Biochemist: The target is an HPt domain-containing protein from Pirellulaceae: MTTIDHQSLIYSDFGDDEDLAELVEMFVDEIPDRVQTMLDAADSSDWEQLGRIAHQMKGAAGSYGFSEVTNVAAVLEHACRQNASAETIQRALQDLVTMCLKMRAGTPG

The starting antibody Fv, numbered sequentially along each chain, is: VH: QVQLQESGAGLVKPSETLSLTCGVAGGSITLYSWSWIRQPPGKGLEWIGEILLGEFTNYNPSLKSRVTISVDTSKSQFSLKLSSVTAADTAVYYCARARVLGPGSGAGGYWGQGTLVTVSS VL: DIQMTQSPSILSASVGDRVTITCRASQSISKRLAWYQQKPGKAPTLVIYDATKLQSGVPSRFSGTESGTEFTLTISSLQPDDFATYYCQQSLSLPFTFGQGTKLEIK

A model of the two together, with the target as the first chain:
């Protein structure tokens, strides 16, 4: 779905690497399901599960060359681990989901 | 459990602005897609537009020049303004929540009860 | 805009019948198709999303199918609570568009 039109799209550092590009594509294809799981956890106020998903996202994004996503996922993970307010956690989650909406496989252009 | 409720004036004069607010309970207003849909009496449904993640708006091109959707996070509300109304804008107006990505995105899983707005001289 | 055309416009049926409502898209929409049920004076409620997936809380007698640009909603054994108007909606391309509706009436 392309509900955000072409602005500020985020590509992997590895998008044009013939050996890694397929793995990046597989990771980007998983992003919608990960977002769904995060939003479901937020609906249930299950901040422990949300923190685990944020931790996994942090590691995976780093491994697949999305360092901007790693940083935002780390903020969310930290907020969940520190039992921050629901408002603080939800703001961090909003930032991460916004980054996920912008993620693309391949290369710019 | 997320709950949505529309409010606003039920009668609007031609050429004026229709203004509605959707109050959201039980969820974050900045984490989903929040949309307005309308239904003229006895007729089908028309998608008006949406605000995604509290930031990004998409409007039906047939209405784009007249529509503004905005969010007030402090009140957990999002709003519709439709300018320069005519009798053709008489309808039941619904607010709804949808997922922003993946399975079921764009499909309204949660709806308000609807509110009738009549445009009449 | 993607046009969604439902058939029939009105369907008369009896409790216990198997009924099928069809929705055709004017172009490919992949699986981005939802079905809604609406009773008089009430908001629509989501029945099927992603063309074939049953929304939580919806009875299993409801099912959806997809073949090309043709989508169906089937109720395997019609119950009194199922008499309503049904709408399909595509959510692939903006603006999201609805079919014109199918009114399911008691025979």
């Amino acid at each position: 779905m392309t509900t955000i039109d072409h602005q500020s799209l985020i590509y992997s550092d590895f998008g044009d690497d013939e050996d890694l590009a397929e793995l990046v594509e597989m990771f980007v294809d998983e992003i919608p399901d990960r977002v769904q799981t995060m939003l479901d956890a937020a609906d249930s106020s299950d901040w422990e599960q949300l923190g685990r998903i944020a931790h996994q996202m942090k590691g995976a994004a780093g491994s697949y060359g999305f360092s901007e996503v790693t940083n935002v996922a780390a903020v969310l993970e930290h907020a969940c681990r520190q039992n921050a307010s629901a408002e603080t956690i939800q703001r961090a989650l909003q930032d991460l989901v916004t980054m996920c909406l912008k993620m693309r496989a391949g290369t710019p252009g | 459990q997320v709950q949505l409720q529309e409010s606003g004036a039920g009668l609007v004069k031609p050429s004026e602005t229709l203004s509605l607010t959707c109050g959201v309970a039980g969820g974050s207003i900045t984490l989903y897609s929040w949309s307005w849909i309308r239904q003229p009496p006895g007729k089908g449904l028309e998608w008006i537009g949406e605000i995604l993640l509290g930031e990004f708006t998409n409007y039906n091109p047939s209405l784009k020049s007249r529509v503004t959707i905005s969010v007030d996070t402090s009140k957990s509300q999002f709003s519709l303004k439709l300018s320069s109304v005519t009798a053709a804008d008489t309808a039941v107006y619904y607010c709804a929540r949808a997922r922003v990505l993946g399975p079921g995105s764009g499909a309204g899983g949660y709806w308000g009860q609807g509110t009738l707005v009549t445009v009449s001289s | 805009d993607i046009q969604m055309t439902q058939s029939p416009s009105i369907l008369s049926a009896s409790v216990g019948d198997r009924v099928t409502i069809t929705c055709r898209a004017s172009q490919s929409i992949s699986k981005r198709l939802a079905w809604y049920q609406q009773k008089p004076g009430k908001a629509p409620t989501l029945v099927i999303y992603d063309a074939t997936k049953l929304q939580s809380g919806v009875p299993s007698r409801f099912s959806g199918t997809e073949s090309g640009t043709e989508f169906t909603l089937t109720i395997s054994s019609l119950q009194p609570d199922d008499f309503a108007t049904y709408y399909c909606q595509q959510s692939l391309s903006l603006p999201f568009t609805f079919g014109q509706g199918t009114k399911l009436e008691i025979k």

Structural biologist: All structures here are computed, so every effect on binding is a prediction rather than a measurement.

Biochemist: The first trial is VH L31P. What happens?

Structural biologist: VH Leu31, in CDR-H1, rests against target Gln90, Leu93 and Gln94. Predicted binding is greatly reduced, and no reliable pose emerges. Proline probably gives up that packing and constrains the loop's backbone.

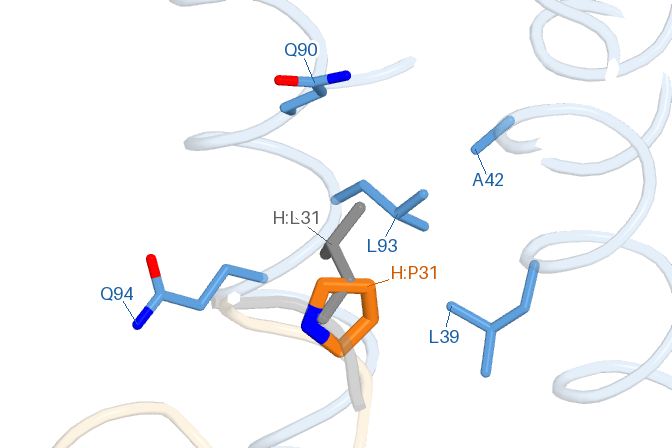
VH L31P overlaid on the earlier pose, with the old side chain gray, the new one orange, and target Leu39, Gln90, Leu93 and Gln94 blue. Each close-up shows one of several predicted models, with close polar atoms joined by dashes; only those that persist from model to model count as bonds in the text.

Biochemist: What about VH N58K, in CDR-H2?

Structural biologist: VH Asn58 grazes target Thr3. Predicted binding is essentially unchanged, so the start remains the running best. Lysine brushes target Met1, Thr2 and Thr3. Elsewhere, added packing against target Leu39 and Leu101 may offset a lost hydrogen bond between VH Arg99 and target Gln36.

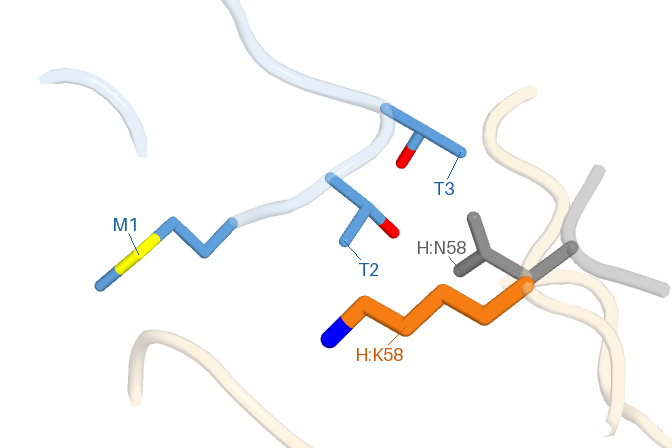
VH N58K beside target Met1, Thr2 and Thr3.

Biochemist: And VH S28G, in CDR-H1?

Structural biologist: The serine touches target Gln90 only lightly. Its replacement leaves predicted binding sharply reduced, with no dependable pose. So small a contact hardly explains that, though glycine may make the loop too flexible.

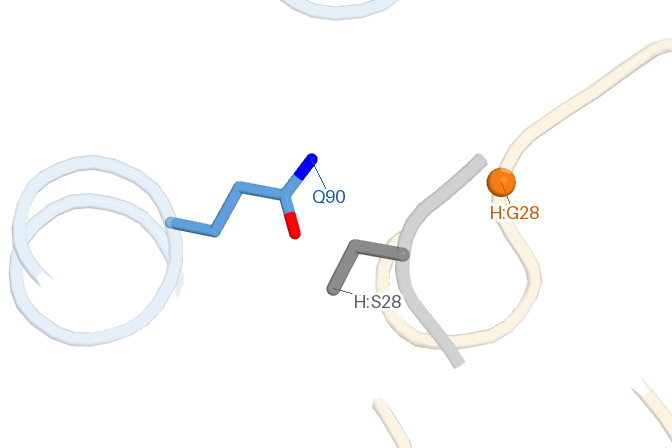
VH S28G near target Gln90.

Biochemist: How does VH G102A fare?

Structural biologist: VH Gly102, in CDR-H3, just reaches target Pro32. Predicted binding is reduced, and the complex cannot be placed with confidence. Perhaps a methyl group crowds this spot, or the loop needs backbone angles that favor glycine.

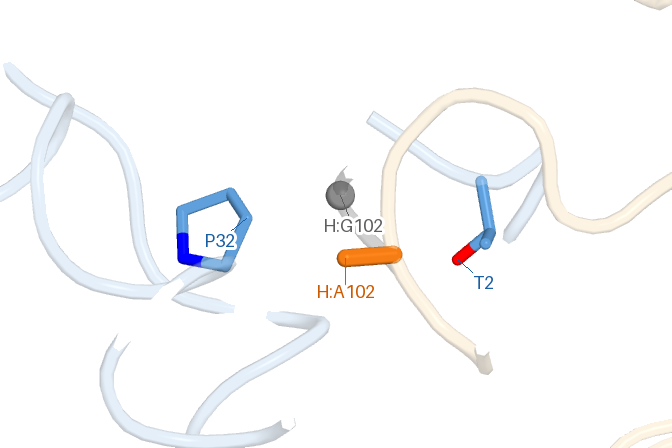
VH G102A with target Thr2 and Pro32.

Biochemist: What comes of VH E55R + VH R99Y?

Structural biologist: VH Glu55, in CDR-H2, has no consistent target contact, while VH Arg99, in CDR-H3, lies against target Gln36 and hydrogen-bonds to it. The pair gives greatly reduced predicted binding and no trustworthy pose. Losing the arginine's contacts could matter, but so could the charge reversal at VH position 55.

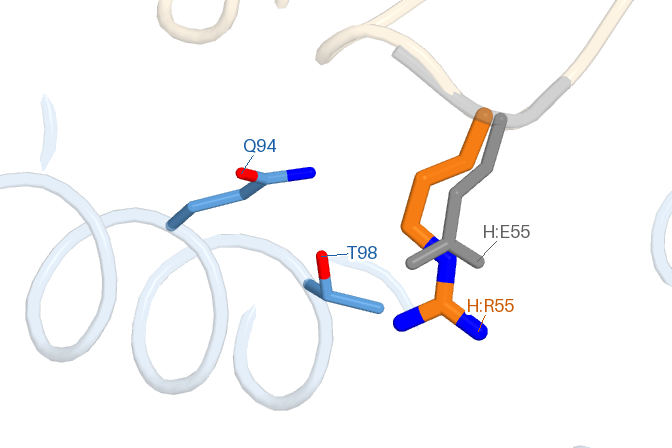
VH E55R with target Gln94 and Thr98.

Biochemist: What does VH N58T do?

Structural biologist: This is the asparagine that skims target Thr3. Predicted binding is strongly reduced, and the pose is uncertain. Since lysine is tolerated, asparagine itself is not essential. Threonine's branching next to the backbone may fit poorly, but the contacts do not settle it.

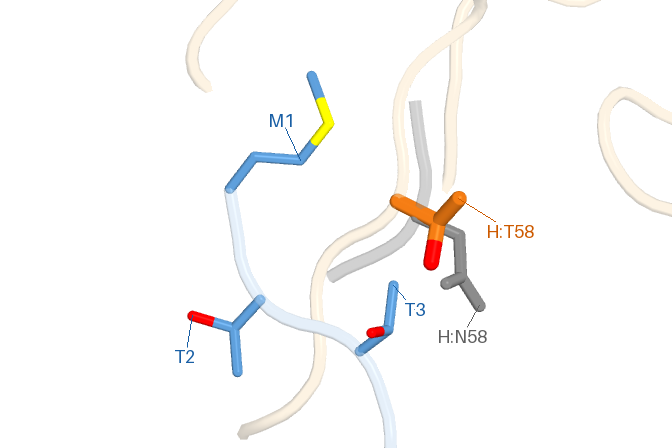
VH N58T beside target Met1, Thr2 and Thr3.

Biochemist: And VH P103L + VH G106W, both in CDR-H3?

Structural biologist: The proline lightly touches target Asp33 and Gln36, and the glycine has no lasting contact. Predicted binding is greatly reduced, with no convincing pose. Either replacement could reshape the loop, one by removing rigidity and the other by adding bulk.

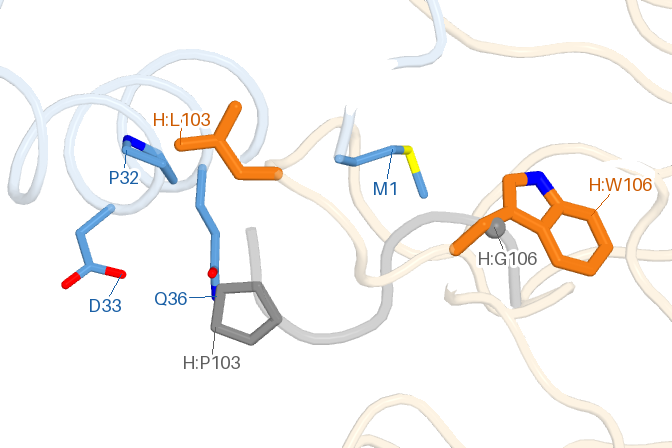
VH P103L + VH G106W overlaid on the earlier pose, with target Pro32, Asp33 and Gln36.

Biochemist: How about VH G102M?

Structural biologist: Again, the glycine grazes target Pro32. With methionine, predicted binding is reduced and no clear pose forms. A small and a long side chain both fall short, suggesting that this position favors having none.

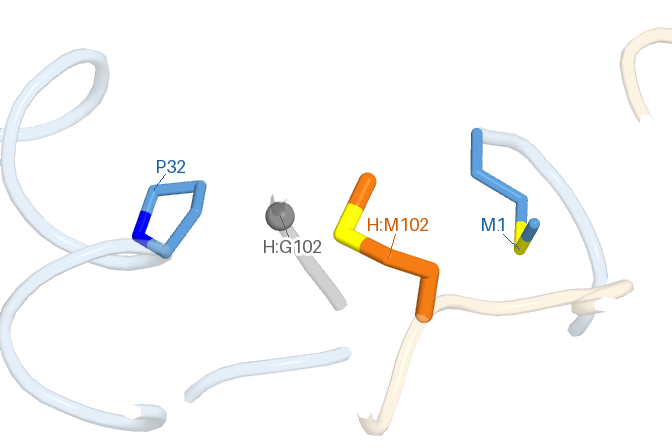
VH G102M overlaid on the earlier pose, near target Met1 and Pro32.

Biochemist: What happens with VH Y32W, in CDR-H1?

Structural biologist: VH Tyr32 sits against target Leu39 and hydrogen-bonds to its backbone and to target Asp43. Predicted binding is improved, making this the running best. Tryptophan presses against both residues without those bonds. VH Leu31 also gains contact with target Leu39, and VH Leu53 with target Leu101, although VH Thr30 loses its hydrogen bond to target Gln94. Broader nonpolar packing seems to outweigh the polar losses.

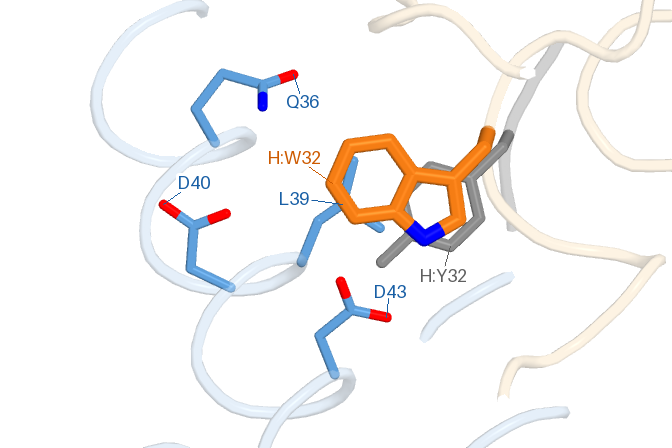
VH Y32W with target Gln36, Leu39, Asp40 and Asp43.

Biochemist: With that carried forward, what does VH L101F do?

Structural biologist: VH Leu101, in CDR-H3, meets a nonpolar patch of target Pro32, Val35 and Leu101. Predicted binding is sharply reduced, and the model finds no reliable placement. The larger, stiffer ring may be hard to accommodate in this version of the antibody.

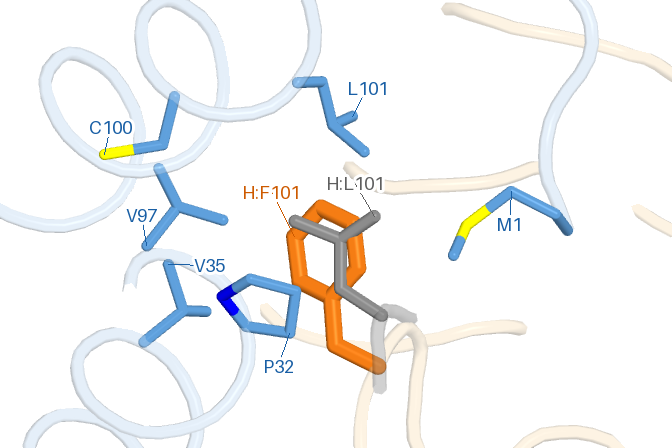
VH L101F among target Pro32, Val35, Val97, Cys100 and Leu101.

Biochemist: And VH E55V + VH L101F?

Structural biologist: In the running best, the glutamate brushes target Gln94 and the leucine covers that same patch. This trial shows reduced predicted binding. Valine still only brushes target Gln94, while phenylalanine keeps the leucine's partners. The ring can evidently fit, but the contacts do not explain the decline.

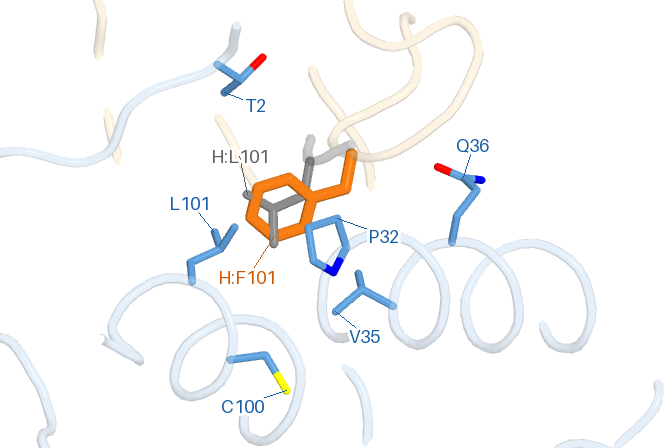
VH L101F with target Pro32, Val35, Gln36, Cys100 and Leu101.

Biochemist: What about VH S33A + VH L101F?

Structural biologist: VH Ser33, in CDR-H1, makes no regular target contact, and the leucine lies on target Pro32, Val35 and Leu101. Predicted binding is reduced. Alanine stays off the target, while phenylalanine adds target Ile31 and Cys100 to the patch. Wider contact is apparently not enough, and the cause of the loss is unclear.

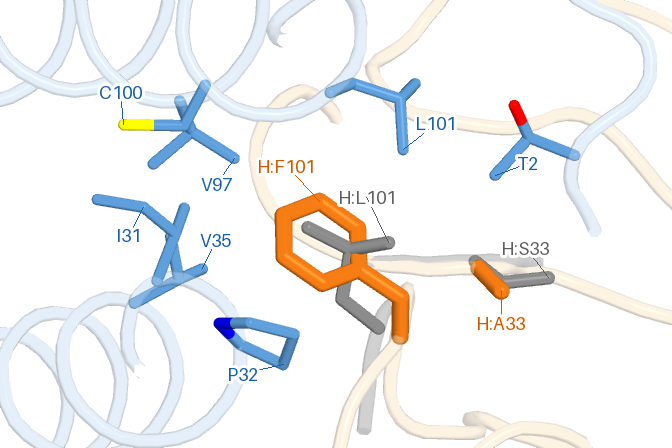
VH S33A + VH L101F with target Ile31, Pro32, Val35, Cys100 and Leu101.

Biochemist: How does VH T30H + VL L92M turn out?

Structural biologist: VH Thr30, in CDR-H1, leans on target Gln94, and VL Leu92, in CDR-L3, grazes target Met1. Together the replacements leave predicted binding reduced. Histidine keeps the threonine's contact, the new methionine has no stable partner, and VH Leu53 loses target Leu101. The thinner packing may be responsible, but neither replacement can be singled out.

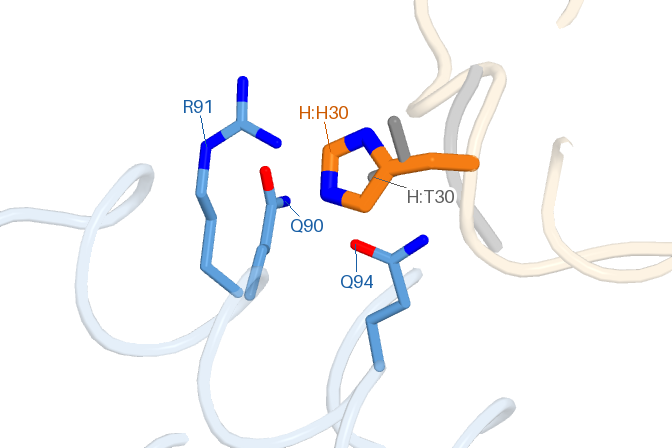
VH T30H near target Gln90, Arg91 and Gln94.

Biochemist: And VH S28Y + VH L53S?

Structural biologist: VH Ser28 now rests on target Gln90. VH Leu53, in CDR-H2, covers target Val97, Thr98 and Leu101, and its backbone hydrogen-bonds to target Gln94. Predicted binding is greatly reduced, leaving the pose unresolved. Serine is probably too small and polar to stand in for leucine, though the tyrosine's bulk could also contribute.

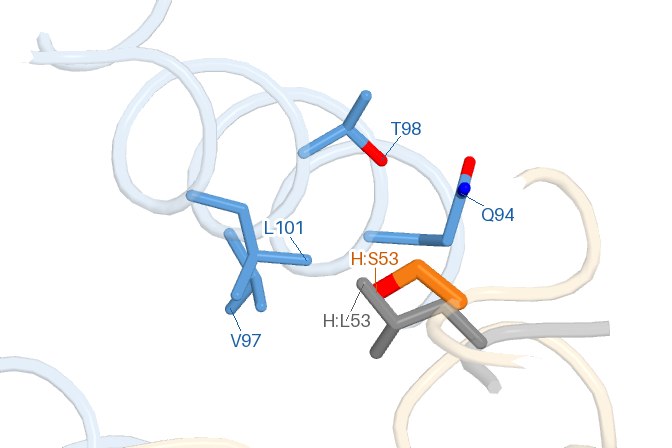
VH L53S with target Gln94, Val97, Thr98 and Leu101.

Biochemist: What follows from VH L31I + VH F56R?

Structural biologist: The leucine nestles among target Leu39, Gln90, Leu93 and Gln94, while VH Phe56, in CDR-H2, lies against target Thr98. The result is strongly reduced predicted binding, without a credible pose. Isoleucine branches differently and arginine puts a charge where a ring was, so either could disturb the packing.

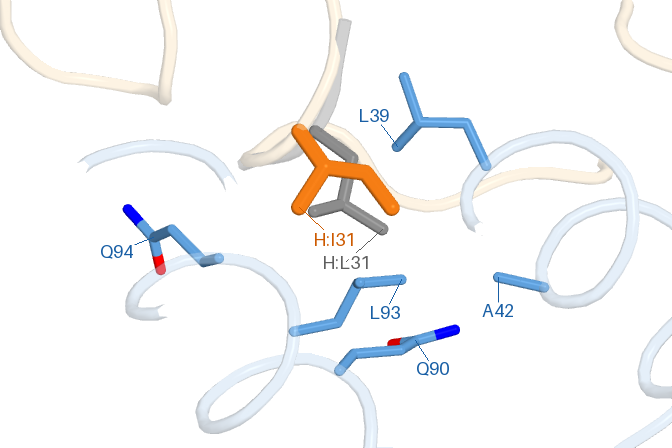
VH L31I overlaid on the earlier pose, with target Leu39, Gln90, Leu93 and Gln94.

Biochemist: How about VH V100L, in CDR-H3?

Structural biologist: The valine contacts target Leu101. Predicted binding is about unchanged, so the replacement is not kept. The new leucine meets target Leu39 instead, VH Trp32 gains target Gln36, and VH Ser28 loses its packing against target Gln90. It looks like an even trade.

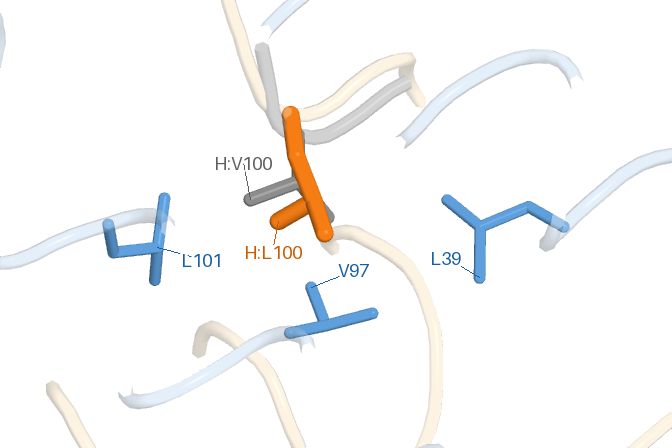
VH V100L with target Leu39, Val97 and Leu101.

Biochemist: What does VH L101F + VL R32Y do?

Structural biologist: The leucine sits on target Pro32, Val35 and Leu101, while VL Arg32, in CDR-L1, has no persistent target contact. Predicted binding is improved, and both replacements join the running best. Phenylalanine holds the patch and extends to target Ile31 and Cys100, while tyrosine finds no steady partner on the target. VH Trp32 gains target Gln36, and VH Ser28 and Thr30 lose their packing.

Since VH L101F alone greatly reduces predicted binding, VL R32Y makes the difference here, though it is never tried by itself. It might help position CDR-H3, but the target contacts do not reveal how.

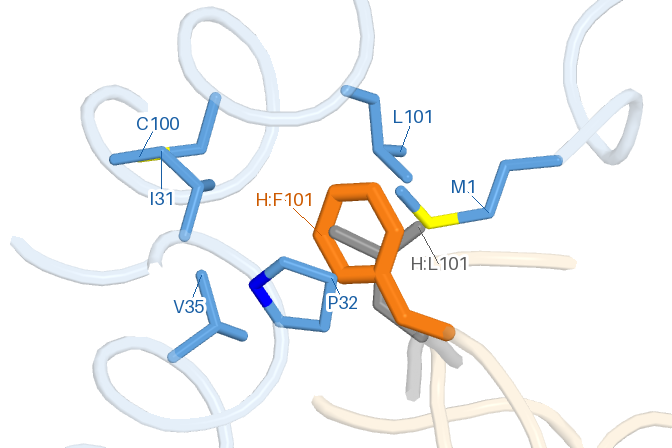
VH L101F among target Ile31, Pro32, Val35, Cys100 and Leu101.

Biochemist: And VH L31F?

Structural biologist: The leucine still lies among target Leu39, Gln90, Leu93 and Gln94. Predicted binding is greatly reduced, with no dependable pose. The ring is probably too bulky for a site that seems to favor leucine's shape.

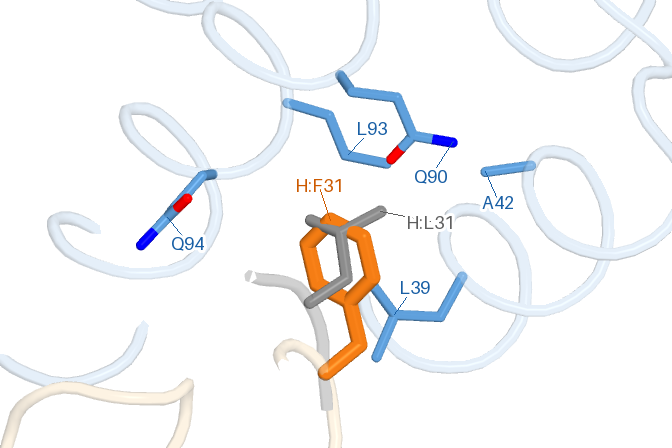
VH L31F with target Leu39, Ala42, Gln90, Leu93 and Gln94.

Biochemist: Which design is best overall?

Structural biologist: The one carrying VH Y32W + VH L101F + VL R32Y. Its predicted binding is greatly improved over the start, with moderate confidence in the modeled interface. Its sequence is: VH: QVQLQESGAGLVKPSETLSLTCGVAGGSITLWSWSWIRQPPGKGLEWIGEILLGEFTNYNPSLKSRVTISVDTSKSQFSLKLSSVTAADTAVYYCARARVFGPGSGAGGYWGQGTLVTVSS VL: DIQMTQSPSILSASVGDRVTITCRASQSISKYLAWYQQKPGKAPTLVIYDATKLQSGVPSRFSGTESGTEFTLTISSLQPDDFATYYCQQSLSLPFTFGQGTKLEIK

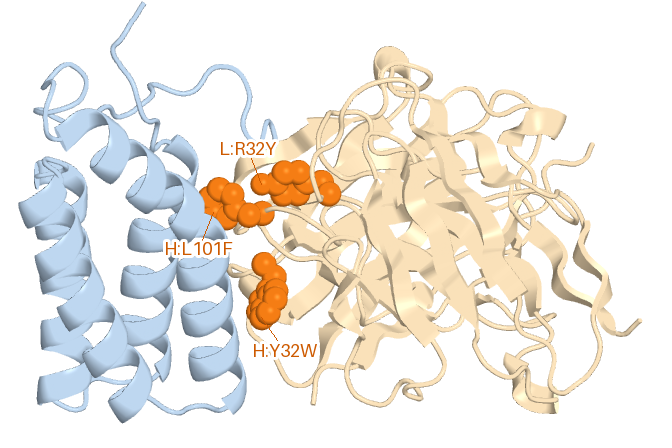
The final complex, with the target pale blue, the binder pale orange and the side chains that differ from the start as orange spheres.

Biochemist: So what does this target want from a binder?

Structural biologist: The predictions favor nonpolar VH side chains spread across its helices. That means VH Leu31 against target Leu39 and Leu93, VH Trp32 against target Gln36, Leu39 and Asp43, and VH Leu53, Phe56 and Val100 over target Val97, Thr98 and Leu101. At VH position 101, phenylalanine suits the patch around target Pro32 and Val35, but among these trials it is favored only alongside VL Tyr32.

Polar contacts complete the final model. VH Arg97 forms a salt bridge with target Asp43, which here also accepts a hydrogen bond from VH Trp32. Other hydrogen bonds link VH Arg99 to target Gln36, the VH Leu53 backbone to target Gln94, and VH Asn58 to the backbone of target Thr3. VL Asp50 sits near target Asp33, a possible repulsion.

The predictions favor keeping VH Ser28 and Gly102, and avoiding proline or phenylalanine at VH position 31 and threonine at VH position 58. Less certainly, because the evidence comes from paired replacements, they argue against giving up VH Arg99 or putting polar side chains in place of VH Leu53 and Phe56.